Tuning a minibinder against a tail assembly chaperone

The target was a tail assembly chaperone with this sequence: MADKITPTLTLAGLNKLDGAAEATPFMFGLANKVIKFPDPLGLSPEEGEALLVDLTGGKKATEIIRRWLSAEDAEIVVKRLTLRQLVLLIKAASQHYEASLGNAGEGHASTTA

The starting binder was: SFSDYFSRDQLRRVRDLFVRIRDLADAGASDRRIARYWVQVAEIINPSPGAPEIYMFVAENGIDAGIRELERELN

A model of the two together, with the target as the first chain:
């Protein structure tokens, strides 16, 4: 029997943690379609980080939607919604995923008081 | 399968709402008018853990396929 050091965490273990933390997808009905906003944390690290920076960095709403959605879905959303509606939609989708991240927003709000 | 999460009555109501949404969209009805029916879909399915299954099916396959799948399950 070989004396071995086992990994502190395996990919199988990581996948279990990931599944437990996974957000439900944000879904938006528009016309005769359902448009899925993917979870930013479900994207590749490069794509996910770019999206999260865009969401906090004052990017144009149209640029955010084109990064977040498929080209087909982004075109539909940009074509059919007003700018106000688009901003509100991005905000709702962003808040959905922030809530599922388990952010301690109440703790942050306490410290700013 | 949708029947794992929803009653036959719920599936029938969703099928009918999808038909109305499709027909209104094809007729060029305003997005605001169509949105009223998406609200009714949400009222039926969002309380169930099965809601993502229906939404994902329509997102991936389109509303016509959603109608056909619901009809298949209802017979």
């Amino acid at each position: 029997m070989a004396d071995k050091i086992t990994p502190t965490l395996t990919l199988a273990g990581l996948n279990k943690l990931d599944g437990a933390a996974e957000a439900t997808p944000f879904m938006f009905g528009l016309a005769n379609k359902v448009i899925k906003f993917p979870d930013p944390l479900g994207l590749s690290p490069e794509e996910g980080e770019a999206l999260l920076v865009d969401l906090t960095g004052g990017k144009k709403a149209t640029e955010i939607i084109r990064r977040w959605l498929s080209a087909e879905d982004a075109e539909i959303v940009v074509k059919r919604l007003t700018l106000r509606q688009l901003v509100l939609l991005i905000k709702a989708a962003s808040q959905h995923y922030e809530a599922s991240l388990g952010n301690a927003g109440e703790g942050h709000a306490s410290t700013t008081a | 399968s949708f029947s794992d999460y929803f009653s036959r009555d719920q599936l029938r109501r969703v099928r009918d709402l999808f038909v109305r949404i499709r027909d209104l969209a094809d007729a060029g009805a305003s997005d605001r008018r169509i949105a009223r029916y998406w609200v009714q879909v949400a009222e039926i399915i969002n309380p169930s853990p099965g809601a993502p299954e229906i939404y994902m099916f329509v997102a991936e396959n389109g509303i016509d396929a959603g109608i056909r799948e619901l009809e298949r399950e209802l017979n």

All structures and binding effects described here were inferred by computation, not observed in experiments.

Round 1 made the binder substitutions Y55→F/M56→E in helix 3. Y55 had rested against target M27 and V34, and M56 against target P25, M27 and K36. The variant came out ahead in the prediction and became the parent sequence. Both positions kept their partners, but E56 now formed a salt bridge with target K36. This charge pairing may explain the gain, although neither substitution was tested alone.

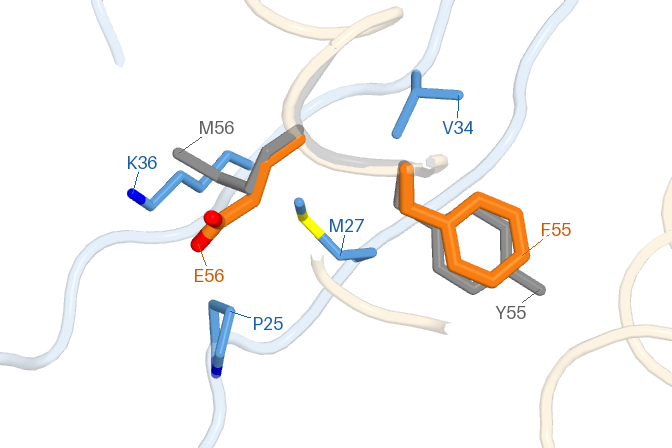
Y55→F/M56→E with target P25, M27, V34 and K36, showing old side chains in gray, new ones in orange and target residues in blue. The close-ups each come from a single predicted structure, whose polar contacts are dashed; the discussion ignores those that don't recur across predictions.

Round 2 tried R20→E/F55→Y. R20, in helix 1, had no stable target contact, while F55 lay against target M27 and V34. The prediction put this pair far behind, with no reliable binding pose. Since the starting interface had accommodated Y55, suspicion fell on the charge reversal, which may have unsettled helix 1.

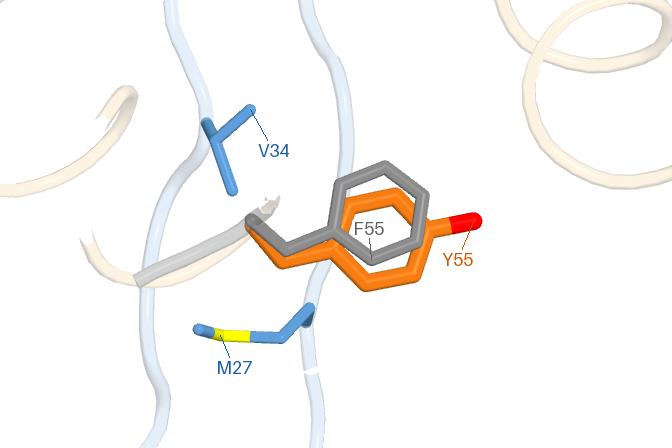
F55→Y, overlaid on the parent pose, with target M27 and V34.

In round 3, R22→Q/A59→L changed a helix 1 residue that grazed target N32 and a helix 3 residue that met target V34. The variant fell far behind in the prediction and could not be placed with confidence. Branched leucine may have fitted poorly beside target V34, but the contacts could not settle this.

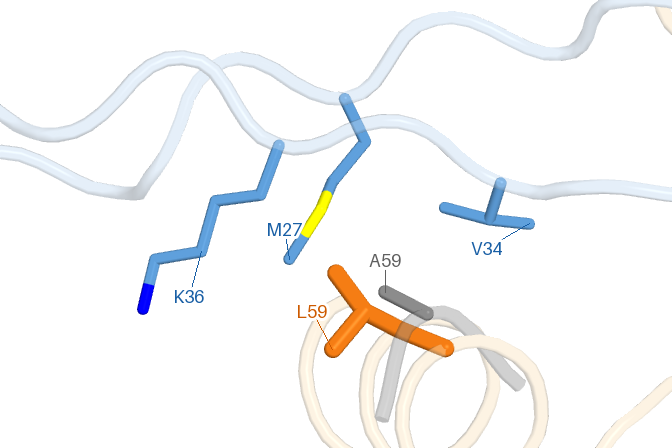
A59→L beside target M27, V34 and K36.

Round 4 introduced R22→Y/A25→T in helix 1, where R22 brushed target N32 and A25 sat against it. This design came out behind in the prediction. Y22 remained peripheral, while T25 kept its contact and added a hydrogen bond to the backbone of target N32. Threonine's low helix propensity may have cost more than that bond returned.

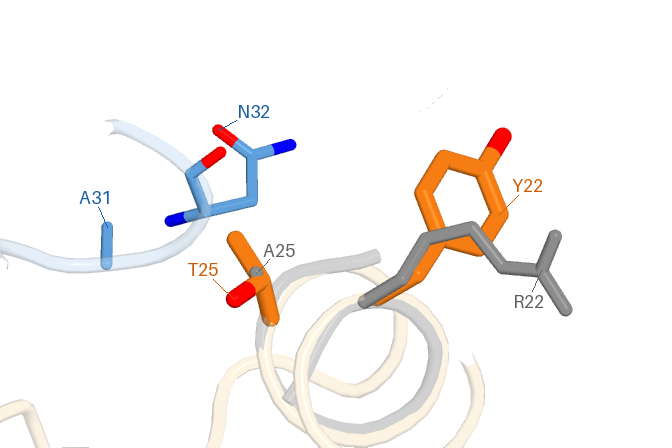
R22→Y/A25→T near target A31 and N32.

Round 5 combined D31→E/I34→L/E56→V/I63→L. In helix 2, D31 touched target L30 and paired with target R80, while I34 met target A31. E56 bridged to target K36, and I63, in helix 4, contacted target N32. The combination landed far behind in the prediction, without a dependable pose. Removing the charge at 56 was one of several plausible causes.

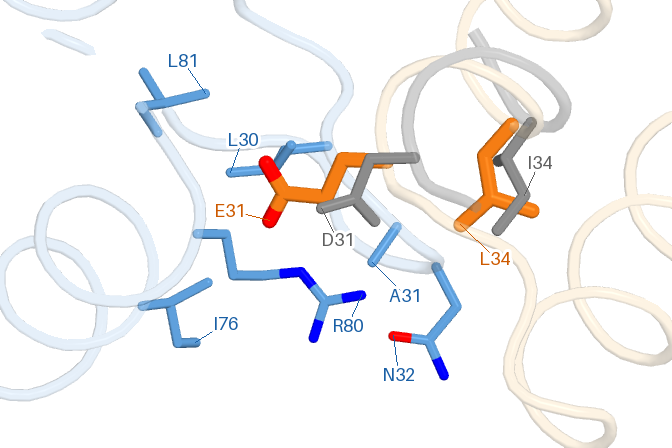
D31→E/I34→L, overlaid on the parent pose, with target L30, A31, N32 and R80.

Round 6 tested R22→F/F55→K/E56→S/I63→V. R22 and I63 bordered target N32, F55 covered target M27 and V34, and E56 paired with target K36. In the prediction it trailed far behind, and its placement was uncertain. Putting lysine against a nonpolar patch while removing a salt bridge probably contributed.

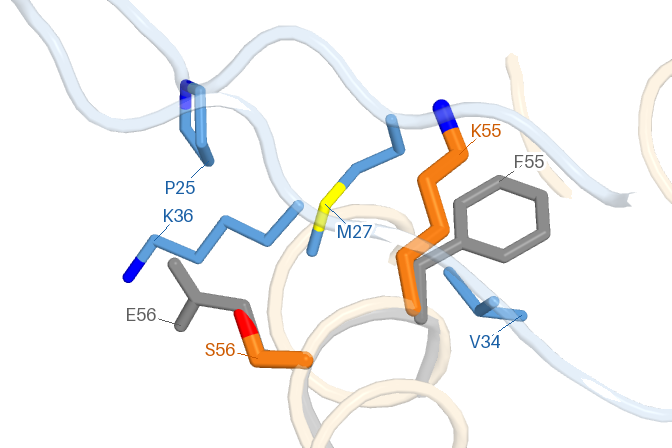
F55→K/E56→S, overlaid on the parent pose, with target P25, M27, V34 and K36.

Round 7 made I21→L/R22→H in helix 1, where I21 pressed against target N32 and R22 only skimmed it. The pair came out far behind in the prediction, with no trustworthy pose. Leucine has isoleucine's size but branches differently, so shape may have mattered at 21, though histidine could also have been responsible.

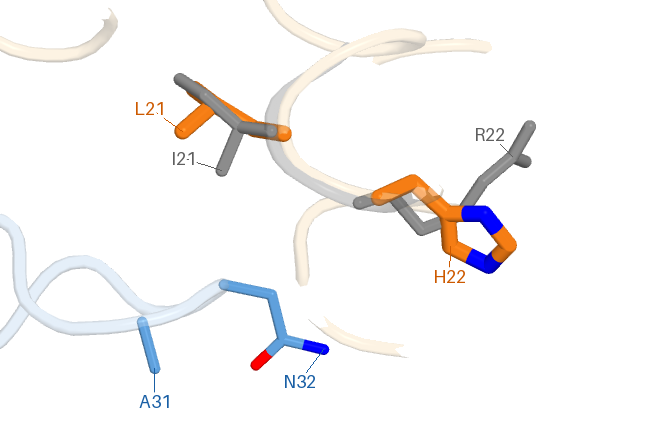
I21→L/R22→H, overlaid on the parent pose, with target A31 and N32.

Round 8 brought A25→G/D26→E/F55→K/A59→E. A25 and, faintly, D26 touched target N32, while F55 and A59 shared target V34. The prediction left this variant far behind and its position unresolved. Glycine may have loosened helix 1, and two new charges probably suited the nonpolar target V34 poorly.

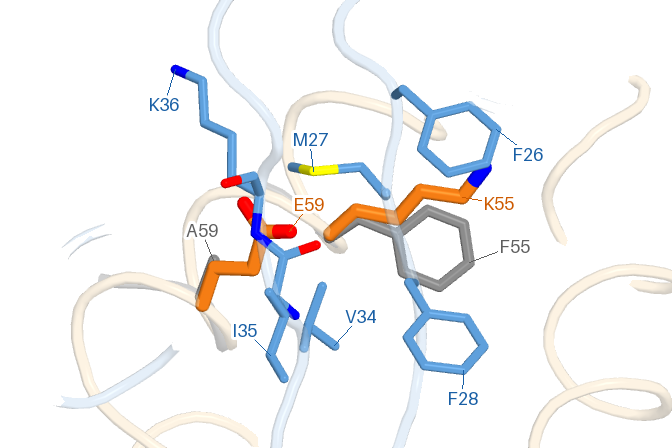
F55→K/A59→E, overlaid on the parent pose, with target M27, V34, I35 and K36.

Round 9 tried R22→N/A59→F, replacing the arginine that grazed target N32 and the alanine against target V34. It came out ahead in the prediction and became the parent sequence. N22 hydrogen-bonded to target N32, F59 reached along the target strand over V34, I35 and K36, and binder W38 gained contact with target N32. The short amide, the broad flat ring or both could have supplied the benefit.

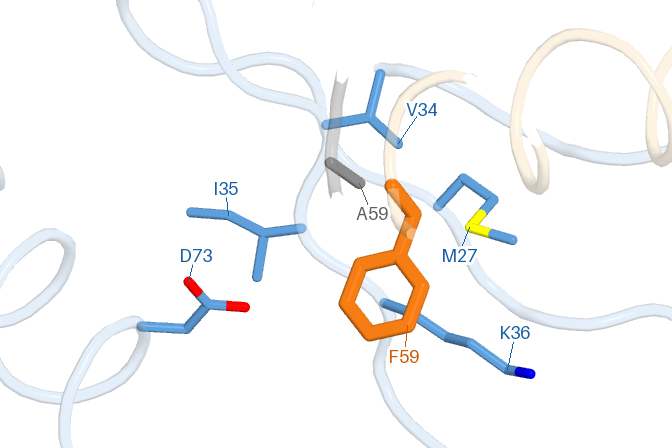
A59→F among target M27, V34, I35, K36 and D73.

Round 10 introduced D31→H/A51→P. D31 touched target L30 and formed a salt bridge with target R80, while A51, in helix 3, scarcely reached target A109. The variant fell behind in the prediction. H31 only brushed target L30, R80 and Q85, P51 made no lasting contact, and binder F59 lost target I35. The missing salt bridge was a likely cause, although proline may also have shifted helix 3.

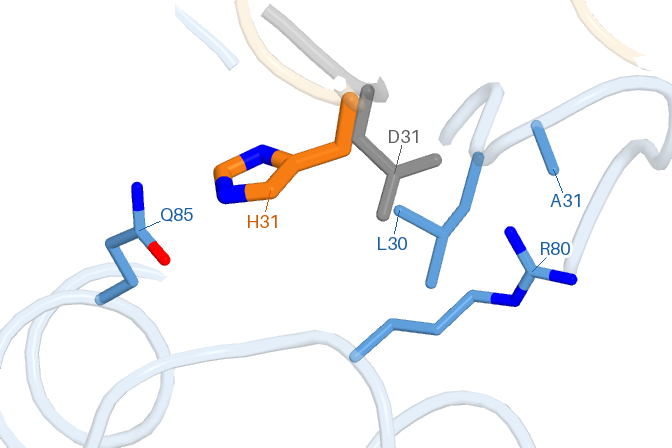
D31→H with target L30, A31, R80 and Q85.

Round 11 combined A25→G/D31→I/A35→W/F59→W. A25 met target N32, D31 paired with target R80, A35 in helix 2 touched target A113, and F59 spanned target V34 to K36. This set ended far behind in the prediction, lacking a credible pose. Isoleucine could not replace the salt bridge, and the tryptophans may have crowded the interface.

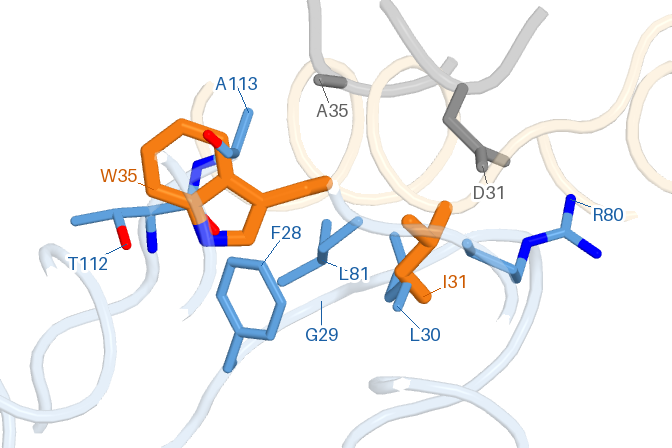
D31→I/A35→W, overlaid on the parent pose, with target L30, R80 and A113.

In round 12, I21→L/A35→G altered the residues against target N32 and A113, respectively. The prediction placed it far behind, with no well-defined complex. This echo of round 7 strengthened the case against L21, but glycine could independently have destabilized helix 2.

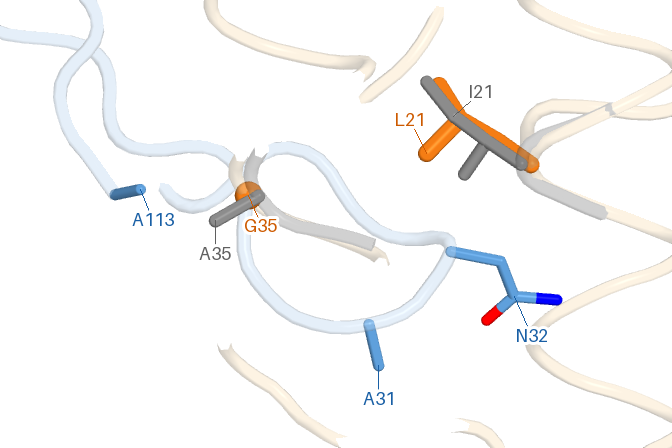
I21→L/A35→G, overlaid on the parent pose, with target A31, N32 and A113.

Round 13 tested Q10→E/I45→L/E53→L/F55→Y. Q10, I45 and E53, in helices 1, 2 and 3, had no persistent target contacts, while F55 touched target M27, V34 and A109. The variant moved ahead in the prediction and became the parent sequence. Y55 retained only target M27 and V34, the other substituted positions stayed off the interface, and binder W38 lost target N32. These contacts did not explain the gain, which may have arisen within the binder's own fold.

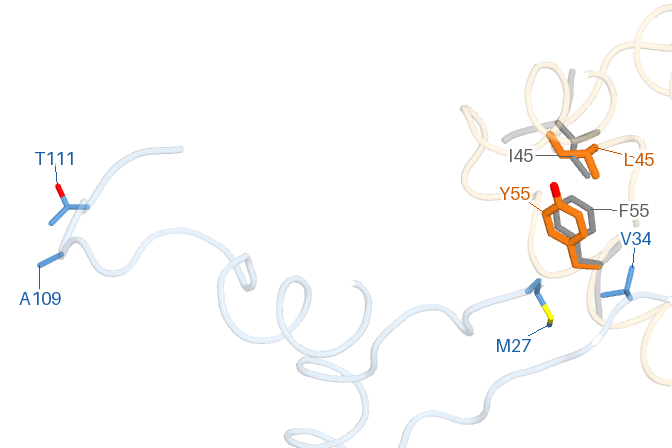
I45→L/F55→Y with target M27, V34, A109 and T111.

Round 14 made I34→V/V58→F, at a helix 2 residue against target A31 and a helix 3 residue against target V34. It came out about level in the prediction, and the parent sequence was kept. Both replacements held the same partners, and binder A25 picked up target A31, suggesting some latitude in nonpolar side-chain size.

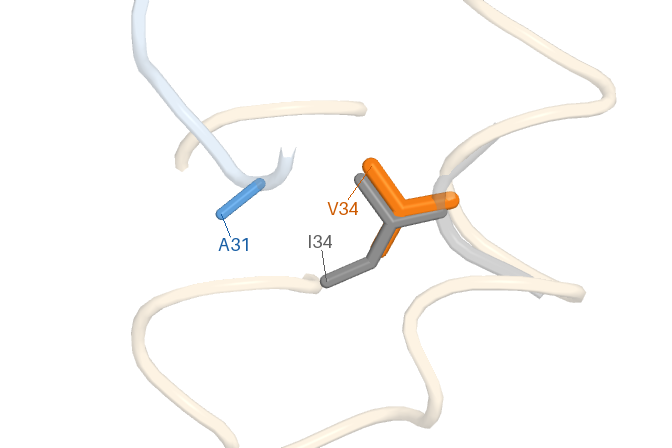
I34→V beside target A31.

Round 15 tried I21→F/D26→Q/W38→F/E56→W. I21 and, marginally, D26 touched target N32, and E56 paired with target K36. W38, in helix 2, lay against target G29, K33 and V34 and hydrogen-bonded to the backbone of target A31. The design dropped far behind in the prediction and could not be reliably positioned. F38 lacked tryptophan's hydrogen-bond donor and W56 lacked a charge, and either loss may have mattered.

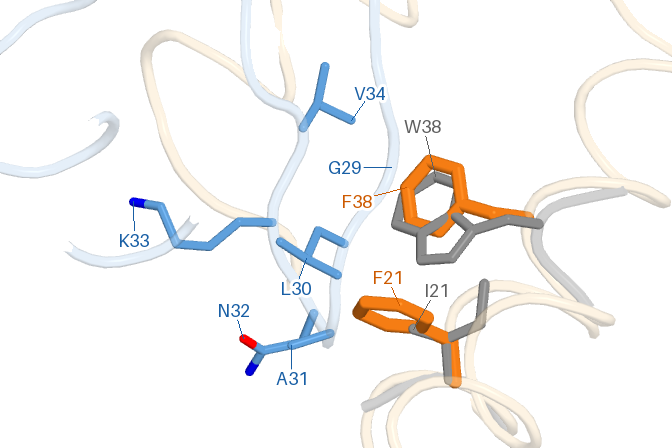
I21→F/W38→F, overlaid on the parent pose, with target G29 through V34.

Round 16 introduced A25→R/I34→L/E56→D/F59→L. A25 and I34 met target N32 and A31, respectively, E56 bridged to target K36, and F59 covered target V34 to K36. It came out far behind in the prediction, with an uncertain pose. Aspartate may have been too short for the bridge, and leucine at 34 or 59 had accompanied earlier setbacks, but no cause was isolated.

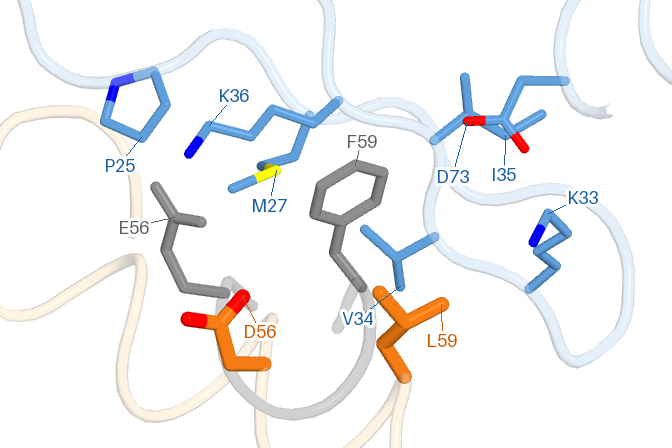
E56→D/F59→L near target M27, V34, I35 and K36.

The best design was that of round 13, which carried Q10→E/R22→N/I45→L/E53→L/M56→E/A59→F and stood far ahead of the starting binder in the prediction, with a confidently modelled interface. Its sequence was: SFSDYFSRDELRRVRDLFVRINDLADAGASDRRIARYWVQVAEILNPSPGAPLIYEFVFENGIDAGIRELERELN

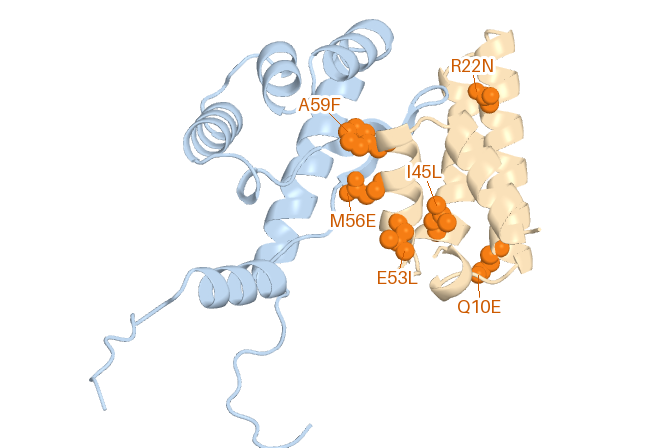
The final complex, with the target in pale blue, the binder in pale orange and side chains that differ from the start as orange spheres.

Overall, the predictions favored a binder that covered the target's strands and loop from M27 to K36 with aromatic and nonpolar side chains. W38 supplied both packing and a backbone hydrogen bond, tyrosine or phenylalanine at 55 covered target M27 and V34, and V58 and F59 extended that surface. Around target A31 and N32, the favored binder residues were nonpolar I21, I34 and I63, a small A25 and a hydrogen-bonding N22. Two acids, D31 and E56, matched target R80 and K36.

The predictions disfavored variants that gave up either acid or W38, put charge at 55 or 59, reversed the charge at 20, replaced I21 or A25, placed leucine at 34 or 59, or added glycine or proline to the helices. Because substitutions always came in groups, these cautions applied more firmly to the combinations than to any one residue.